Student: The target is an N-acetyltransferase from Actinomycetes, with this sequence: MTSQGTEESGTSDVSVTNDEAGQQYTASLDGESVGTAAYERSGDSIVFTHTVVEPAAEGRGVGSALVRHALDEAREQQLTVVPKCQFVAAYIERHPEYQDLTN

The starting binder is this nanobody: QVQLVESGGGLVQAGGSLRLSCTASGRISDSYTIAWFRQAPGKERDRVSAILLYNDKTWYHDSVKGRFTISRDNAKNTVYLQMNSLKPEDTAVYYCAARDAGYDGGDEYYDYWGQGTQVTVSS

This is the structural model for those sequences.
Amino acid sequence: MTSQGTEESGTSDVSVTNDEAGQQYTASLDGESVGTAAYERSGDSIVFTHTVVEPAAEGRGVGSALVRHALDEAREQQLTVVPKCQFVAAYIERHPEYQDLTN
Amino acid sequence: QVQLVESGGGLVQAGGSLRLSCTASGRISDSYTIAWFRQAPGKERDRVSAILLYNDKTWYHDSVKGRFTISRDNAKNTVYLQMNSLKPEDTAVYYCAARDAGYDGGDEYYDYWGQGTQVTVSS
């Protein structure tokens, strides 16, 4: 296999999952949790309240990975996004493709 | 906006202790990380320790582990750096800084900085 573009090794270290019981997306590096994006569901809305990255994982793109994954899932589920979290609001402002998710 | 003021620096003999304080004026949400940086003359500024206010998770540079402790007092809106077993190599200006804890590495800047406090460790 080639090492270009979409290769699996060496290009992405951050994995994101939705911990629905905890109402947060969780980012992992090498099997360790390094950040979260907390949310609250309200009907057809998802309210993002906090996005935090642990200090040891700064500089690894964790916050953007969390928010991108969460916004993509919100679109797939046809949810309206309420960005109470400052980081999520700023992310949407910088990424116009997500602006239609907010009212 | 957040303004940060450091205090507690000074001159100390090697082996001694100092406690630095970083007091914030204005609102700091718990989604911020507060960090201490230091810069010695002719050197780059290095992060020494950090605390994520959301869950009190801490980080220490290897050169200070076991000697320095970061902590906070929420009631006083203050973060501390307790520095024990000081060495001449710890001599530097120490800065307190704050960043939104969600910010990633592409734009990894601390948004707010104090003016700095001098720490001098004599041998």

How does it sit on the target?

Tutor: Every structure and outcome here is computed by a prediction model rather than measured. Residues are numbered sequentially, without an antibody scheme.

The binder's CDR3 pairs with a target strand, Ala101 and Gly102 forming backbone hydrogen bonds with target Val53 and Thr51. CDR2 covers the target from His50 to Ala56, while CDR1's Asp30 hydrogen-bonds to that histidine. Binder Arg47 and Arg99 form salt bridges with target Glu58.

Student: Call the best design so far the template. If the first round mutates its glycine 102 to serine and aspartate 104 to threonine, should we expect improvement?

Tutor: No, expect a steep decline. In CDR3, Gly102 pairs with target Thr51, and Asp104 lies against target Gly61 and hydrogen-bonds to Ser64. The variant cannot be placed reliably, so its contacts offer no explanation.

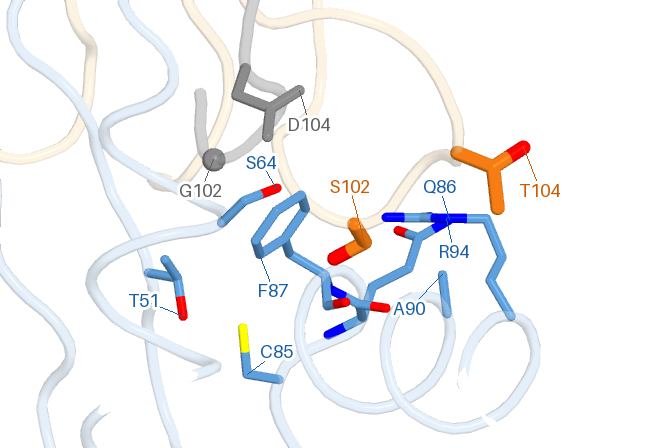
Glycine 102 to serine and aspartate 104 to threonine, overlaid on the template's pose, with old side chains gray, new ones orange, and target residues including Thr51 and Ser64 blue. The close-ups each come from a single predicted structure, whose polar contacts are dashed; only those that persist from model to model count as bonds in the text.

Student: Do threonine 33 to isoleucine and leucine 52 to isoleucine weaken or strengthen binding?

Tutor: They greatly strengthen predicted binding, and both enter the template. CDR1's Thr33 grazes target Val53, Pro55 and Glu58, whereas isoleucine grazes only Pro55. In CDR2, Ile52 keeps leucine's packing against target Val52 and Pro55. Isoleucines may suit this nonpolar patch, but with contacts both gained and lost elsewhere, the size of the gain is unexplained.

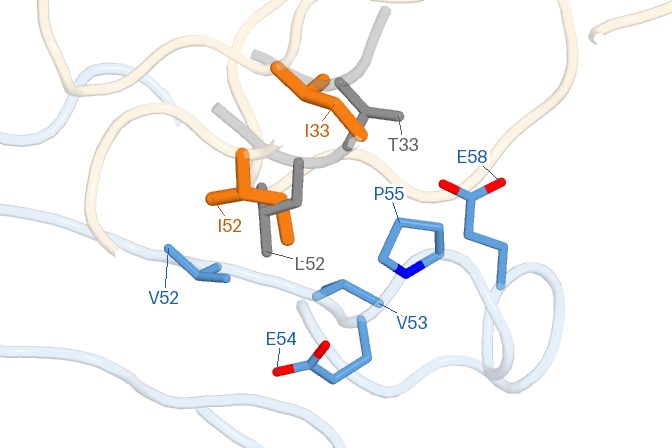
Threonine 33 to isoleucine and leucine 52 to isoleucine, beside target Val52, Pro55 and Glu58.

Student: Do isoleucine 33 to alanine and asparagine 55 to tryptophan give better affinity than the template has?

Tutor: No, much poorer predicted affinity. In CDR2, Trp55 spreads over target Gly35, Thr36, Val52 and Glu54, where asparagine only brushes Val52. But Ala33 loses touch with target Pro55, and binder Asp104 leaves target Val53. Covering more surface need not help.

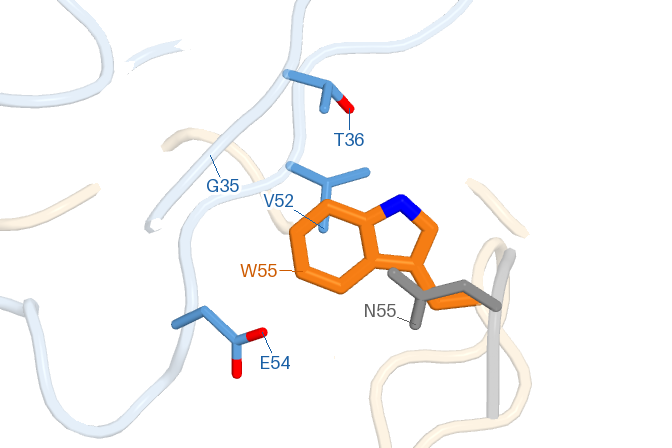
Asparagine 55 to tryptophan, with target Gly35, Thr36, Val52 and Glu54.

Student: If we introduce serine 31 to alanine and tyrosine 54 to serine, should the binder improve?

Tutor: No, expect a large decline. CDR2's Tyr54 rests on target Ala38, His50 and Val52, while serine hardly reaches Val52. In CDR1, position 31 merely trades a faint contact with target His50 for one with Gln86. Losing the aromatic ring seems the likelier cause.

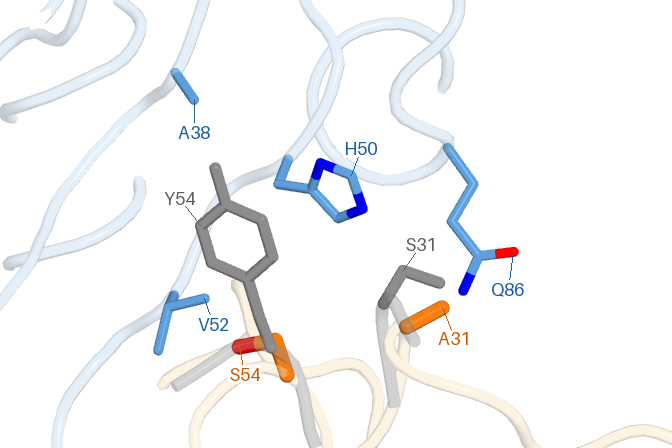
Serine 31 to alanine and tyrosine 54 to serine, near target Ala38, His50, Val52 and Gln86.

Student: Do serine 31 to glutamine and tyrosine 103 to glutamate weaken or strengthen binding?

Tutor: They strengthen it in the prediction, and both are carried forward. Where serine skims target His50, Gln31 hydrogen-bonds to the target backbone at Thr49, Lys84 and Gln86, and packs against Cys85 and Gln86. CDR3's Glu103 largely gives up tyrosine's contact with target Phe87. The glutamine's reach and amide plausibly outweigh that loss.

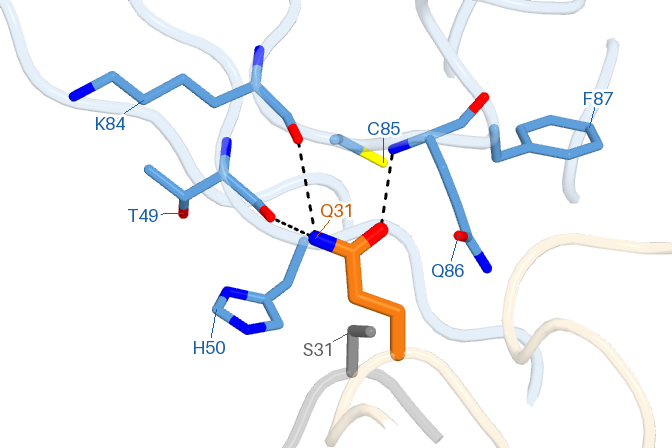
Serine 31 to glutamine, among target Thr49, Lys84, Cys85 and Gln86.

Student: Do glycine 102 to alanine and tyrosine 109 to isoleucine improve on the template's affinity?

Tutor: No, predicted affinity is poorer. Ala102 packs against target Thr51 and Phe87 but loses glycine's backbone bond to Thr51. Also in CDR3, Ile109 meets target Glu58, where tyrosine has no lasting partner. The added methyl at 102 may disturb the strand pairing.

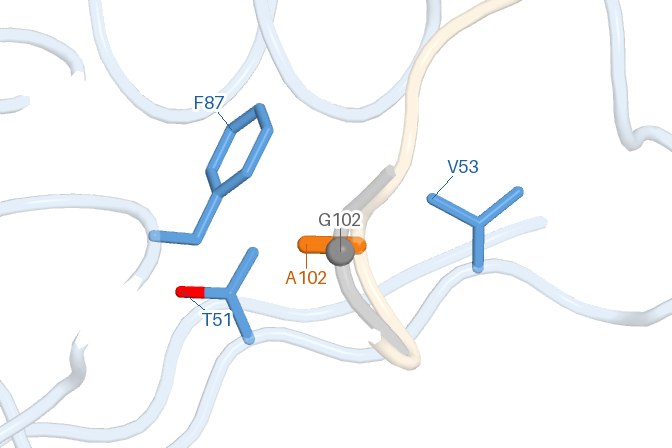
Glycine 102 to alanine, beside target Thr51, Val53 and Phe87.

Student: With glutamate 108 to leucine and tyrosine 110 to aspartate, should we expect improvement?

Tutor: No, expect no meaningful change, so the template stays. Asp110 drops tyrosine's hydrogen bond and packing with target Glu58, while the previously unengaged position 108 now leans on that glutamate. These CDR3 changes may offset each other.

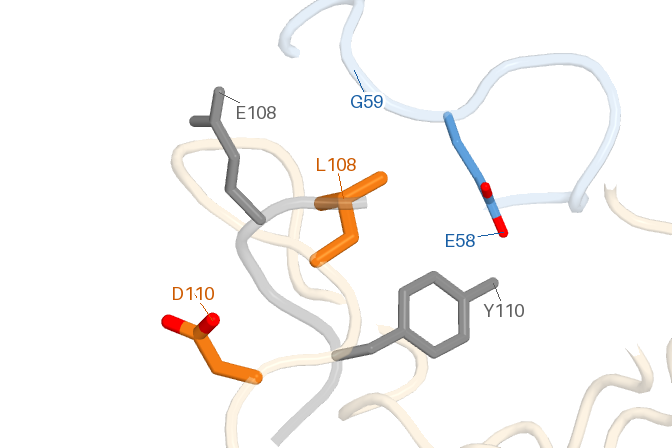
Glutamate 108 to leucine and tyrosine 110 to aspartate, near target Glu58 and Gly59.

Student: Do glutamine 31 to aspartate and tyrosine 32 to leucine weaken or strengthen binding?

Tutor: They sharply weaken predicted binding. Asp31 loses glutamine's bonds to the target backbone, and Leu32 loses tyrosine's light touch on target Gln86. Aspartate is shorter and has no amide to donate hydrogen bonds, which probably matters here.

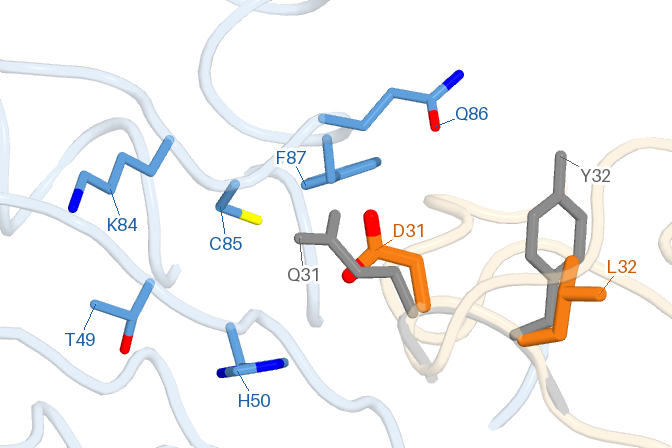
Glutamine 31 to aspartate and tyrosine 32 to leucine, with target Thr49, Lys84 and Gln86.

Student: Do tyrosine 54 to leucine and alanine 101 to isoleucine give better affinity?

Tutor: No, far poorer affinity is predicted, with no dependable pose. In the template, Tyr54 covers target His50 and Val52, and Ala101 fits against that same valine. Removing the ring and adding bulk at the strand could each spoil the fit.

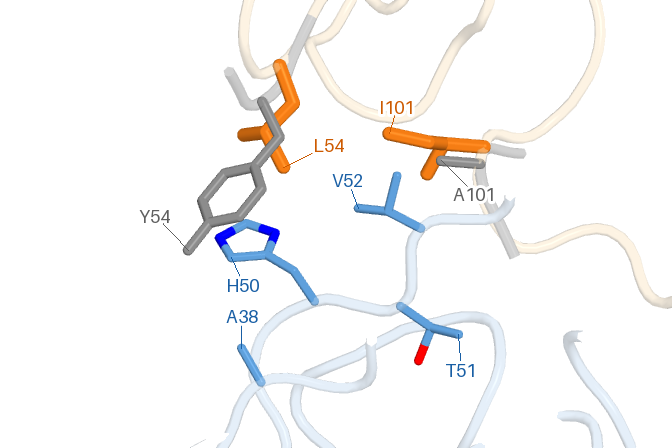
Tyrosine 54 to leucine and alanine 101 to isoleucine, around target His50, Thr51 and Val52.

Student: If we introduce aspartate 30 to glutamate and isoleucine 33 to glutamine, should the binder improve?

Tutor: No, expect a decline. Glu30 keeps the charge but loses aspartate's hydrogen bond and packing with target His50. Position 33, which in this template packs against target Pro55, instead hydrogen-bonds to Glu58. That new bond apparently cannot cover the losses.

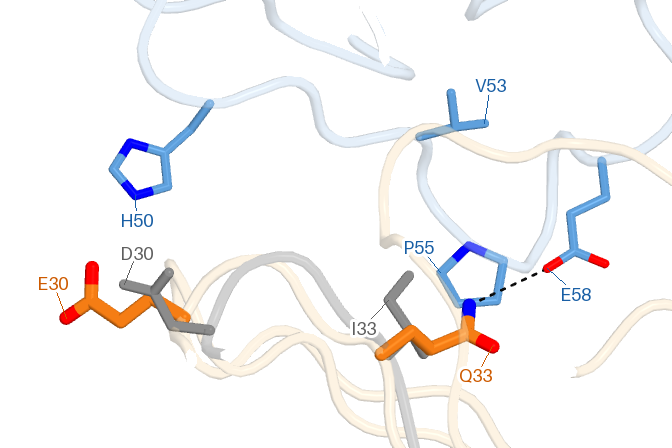
Aspartate 30 to glutamate and isoleucine 33 to glutamine, near target His50, Pro55 and Glu58.

Student: Do tyrosine 32 to asparagine and alanine 101 to isoleucine weaken or strengthen binding?

Tutor: They weaken modelled binding greatly. Asn32 loses a faint contact with target Gln86. Ile101 keeps the backbone bond to target Val53 and adds packing on Thr51, yet binder Gln31 loses its hold on target Lys84 and Cys85. Either mutation might shift CDR1.

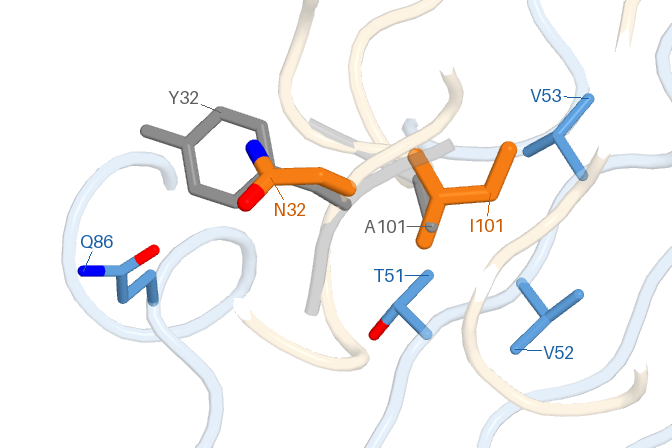
Tyrosine 32 to asparagine and alanine 101 to isoleucine, with target Thr51, Val53 and Gln86.

Student: Do glutamine 31 to asparagine and glycine 106 to proline give better affinity than the template's?

Tutor: No, poorer affinity is expected. Asn31 retains an amide but only skims target Thr49, His50 and Gln86, suggesting it is too short for glutamine's backbone bonds. CDR3's Pro106 loses glycine's slight contact with target Glu58 and Gly59, and may contribute.

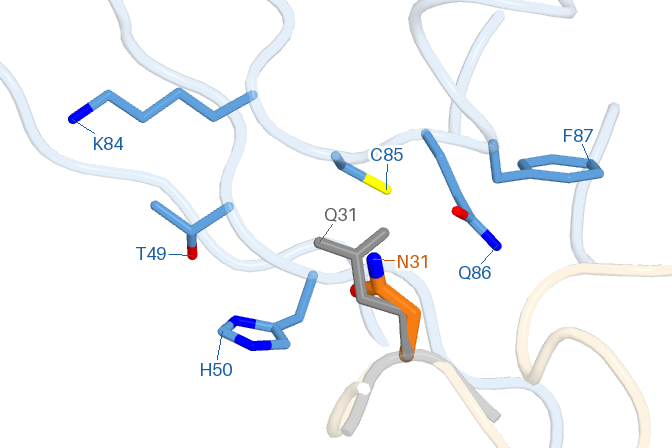
Glutamine 31 to asparagine, among target Thr49, His50, Lys84 and Gln86.

Student: Suppose we combine glutamine 31 to asparagine, isoleucine 52 to tyrosine, glutamate 103 to tyrosine and glycine 106 to proline. Should we expect improvement?

Tutor: No, expect a large decline, and no trustworthy placement. Beyond the previous round's mutations, this replaces Glu103, which only brushes target Val53 and Phe87, and Ile52, which sits against target Val52 and Pro55. A ring at 52 may be too bulky.

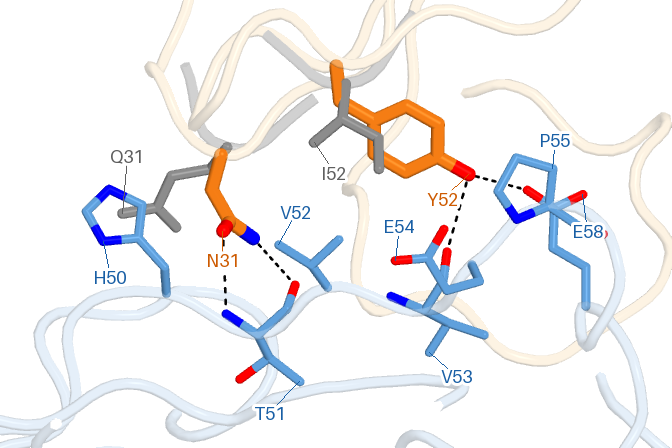
Glutamine 31 to asparagine and isoleucine 52 to tyrosine, with target His50, Val52 and Pro55.

Student: Do tyrosine 54 to threonine and glycine 102 to valine weaken or strengthen binding?

Tutor: They weaken predicted binding severely, leaving the pose uncertain. Threonine probably cannot cover target His50 and Val52 as tyrosine does, and branched valine may obstruct the backbone pairing with target Thr51.

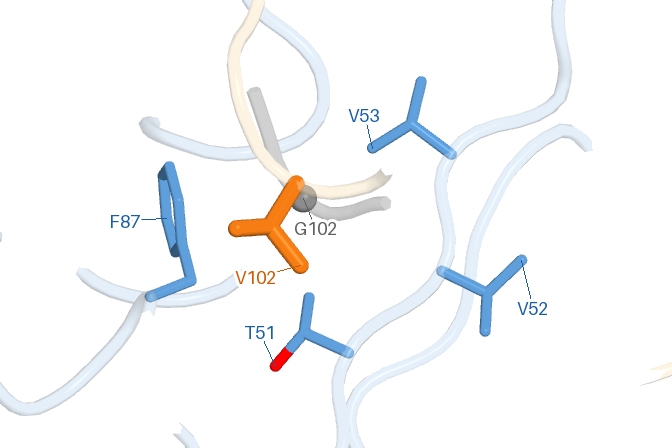
Glycine 102 to valine, beside target Thr51, Val52, Val53 and Phe87.

Student: Do glutamine 31 to isoleucine and alanine 101 to lysine raise affinity?

Tutor: No, computed affinity is far poorer, and no clear pose emerges. Isoleucine's side chain cannot make glutamine's hydrogen bonds, and a long, charged lysine seems ill suited to alanine's place against target Val52.

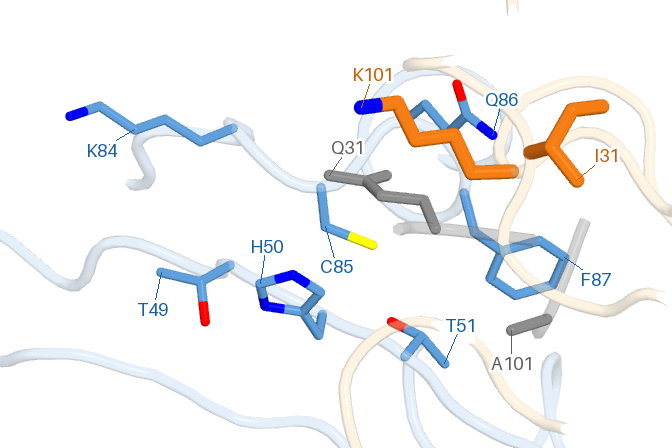
Glutamine 31 to isoleucine and alanine 101 to lysine, overlaid on the template's pose near target Thr49, Thr51 and Gln86.

Student: If we introduce isoleucine 52 to phenylalanine and arginine 99 to tyrosine, should the binder improve?

Tutor: No, expect a steep drop, without a reliable pose. Phenylalanine may crowd target Val52 and Pro55, where isoleucine fits. In CDR3, tyrosine lacks the charge behind Arg99's salt bridge to target Glu58. Either could be responsible.

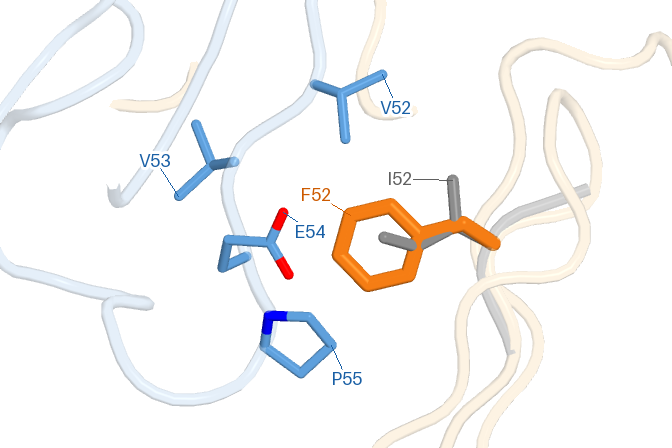
Isoleucine 52 to phenylalanine, overlaid on the template's pose beside target Val52 and Pro55.

Student: Do aspartate 30 to leucine and glutamine 31 to valine weaken or strengthen binding?

Tutor: They are predicted to weaken it greatly, and the binder's position is unresolved. Both new side chains are nonpolar, so the likely cost is CDR1's hydrogen bonding to target His50 and the nearby backbone.

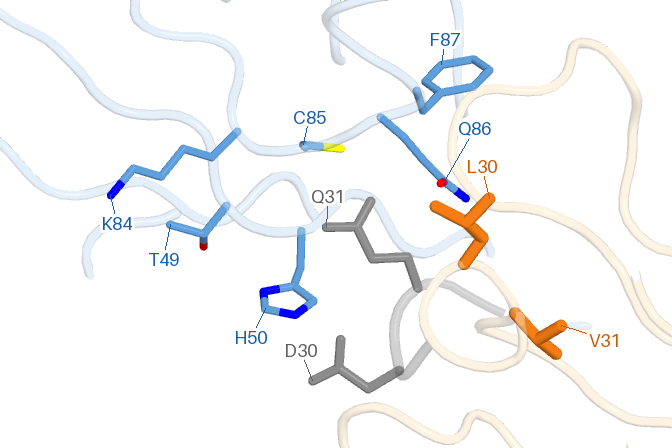
Aspartate 30 to leucine and glutamine 31 to valine, overlaid on the template's pose near target His50, Lys84 and Gln86.

Student: Do isoleucine 51 to leucine, glutamate 103 to tyrosine, tyrosine 109 to isoleucine and tyrosine 110 to aspartate give better affinity than the template has?

Tutor: Yes, better predicted affinity, and all are kept. Previously unengaged, position 109 now packs against target Gln86, Phe87 and Ala90. Position 103 moves from brushing target Val53 and Phe87 to resting on Glu58, which binder position 110 releases. Binder Glu108 gains packing on target Arg94, while CDR2's position 51 has no stable contact either way.

CDR3 seems to rearrange toward the target helix. The same mutations at 103, 109 and 110 appear in earlier rounds without a gain, so the benefit may depend on the combination.

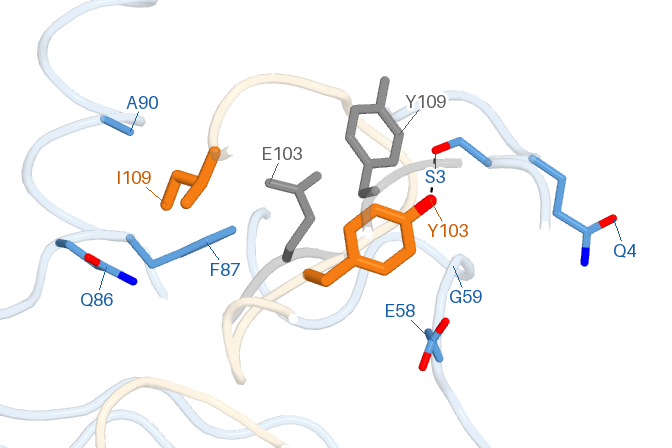
Glutamate 103 to tyrosine and tyrosine 109 to isoleucine, with target Glu58, Gln86, Phe87 and Ala90.

Student: Where does that leave the design?

Tutor: That variant is the best overall: QVQLVESGGGLVQAGGSLRLSCTASGRISDQYIIAWFRQAPGKERDRVSALILYNDKTWYHDSVKGRFTISRDNAKNTVYLQMNSLKPEDTAVYYCAARDAGYDGGDEIDDYWGQGTQVTVSS

It is predicted to bind far better than the start, with a confidently modelled interface. It carries Gln31, Ile33, Leu51, Ile52, Ile109 and Asp110, with position 103 back to tyrosine.

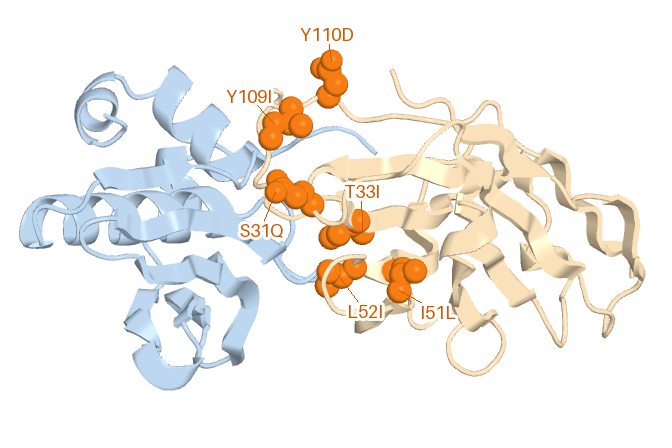
The whole final complex, with the target pale blue, the binder pale orange, and side chains that differ from the start as orange spheres.

Student: What does this target want from a binder?

Tutor: The mutations come in groups, so individual preferences are inferences. In CDR1, the predictions favor aspartate at 30 for target His50, and glutamine at 31, long enough to bond to the target backbone at Thr49, Lys84 and Gln86. They favor isoleucines at binder positions 33 and 52 near target Pro55, and tyrosine at 54 over target His50 and Val52.

In CDR3, they favor small Ala101 and Gly102 along the target strand, Asp104 bonding to target Ser64 and, given suitable neighbors, nonpolar Ile109 against target Phe87 and Ala90. The best design also pairs charges: binder Arg47 and Arg99 with target Glu58, binder Lys57 with target Glu54, and binder Glu108 with target Arg94.

On the binder, the predictions argue against shorter or nonpolar replacements for Gln31, aromatic rings at 52, losing the ring at 54, and added bulk at 101 or 102.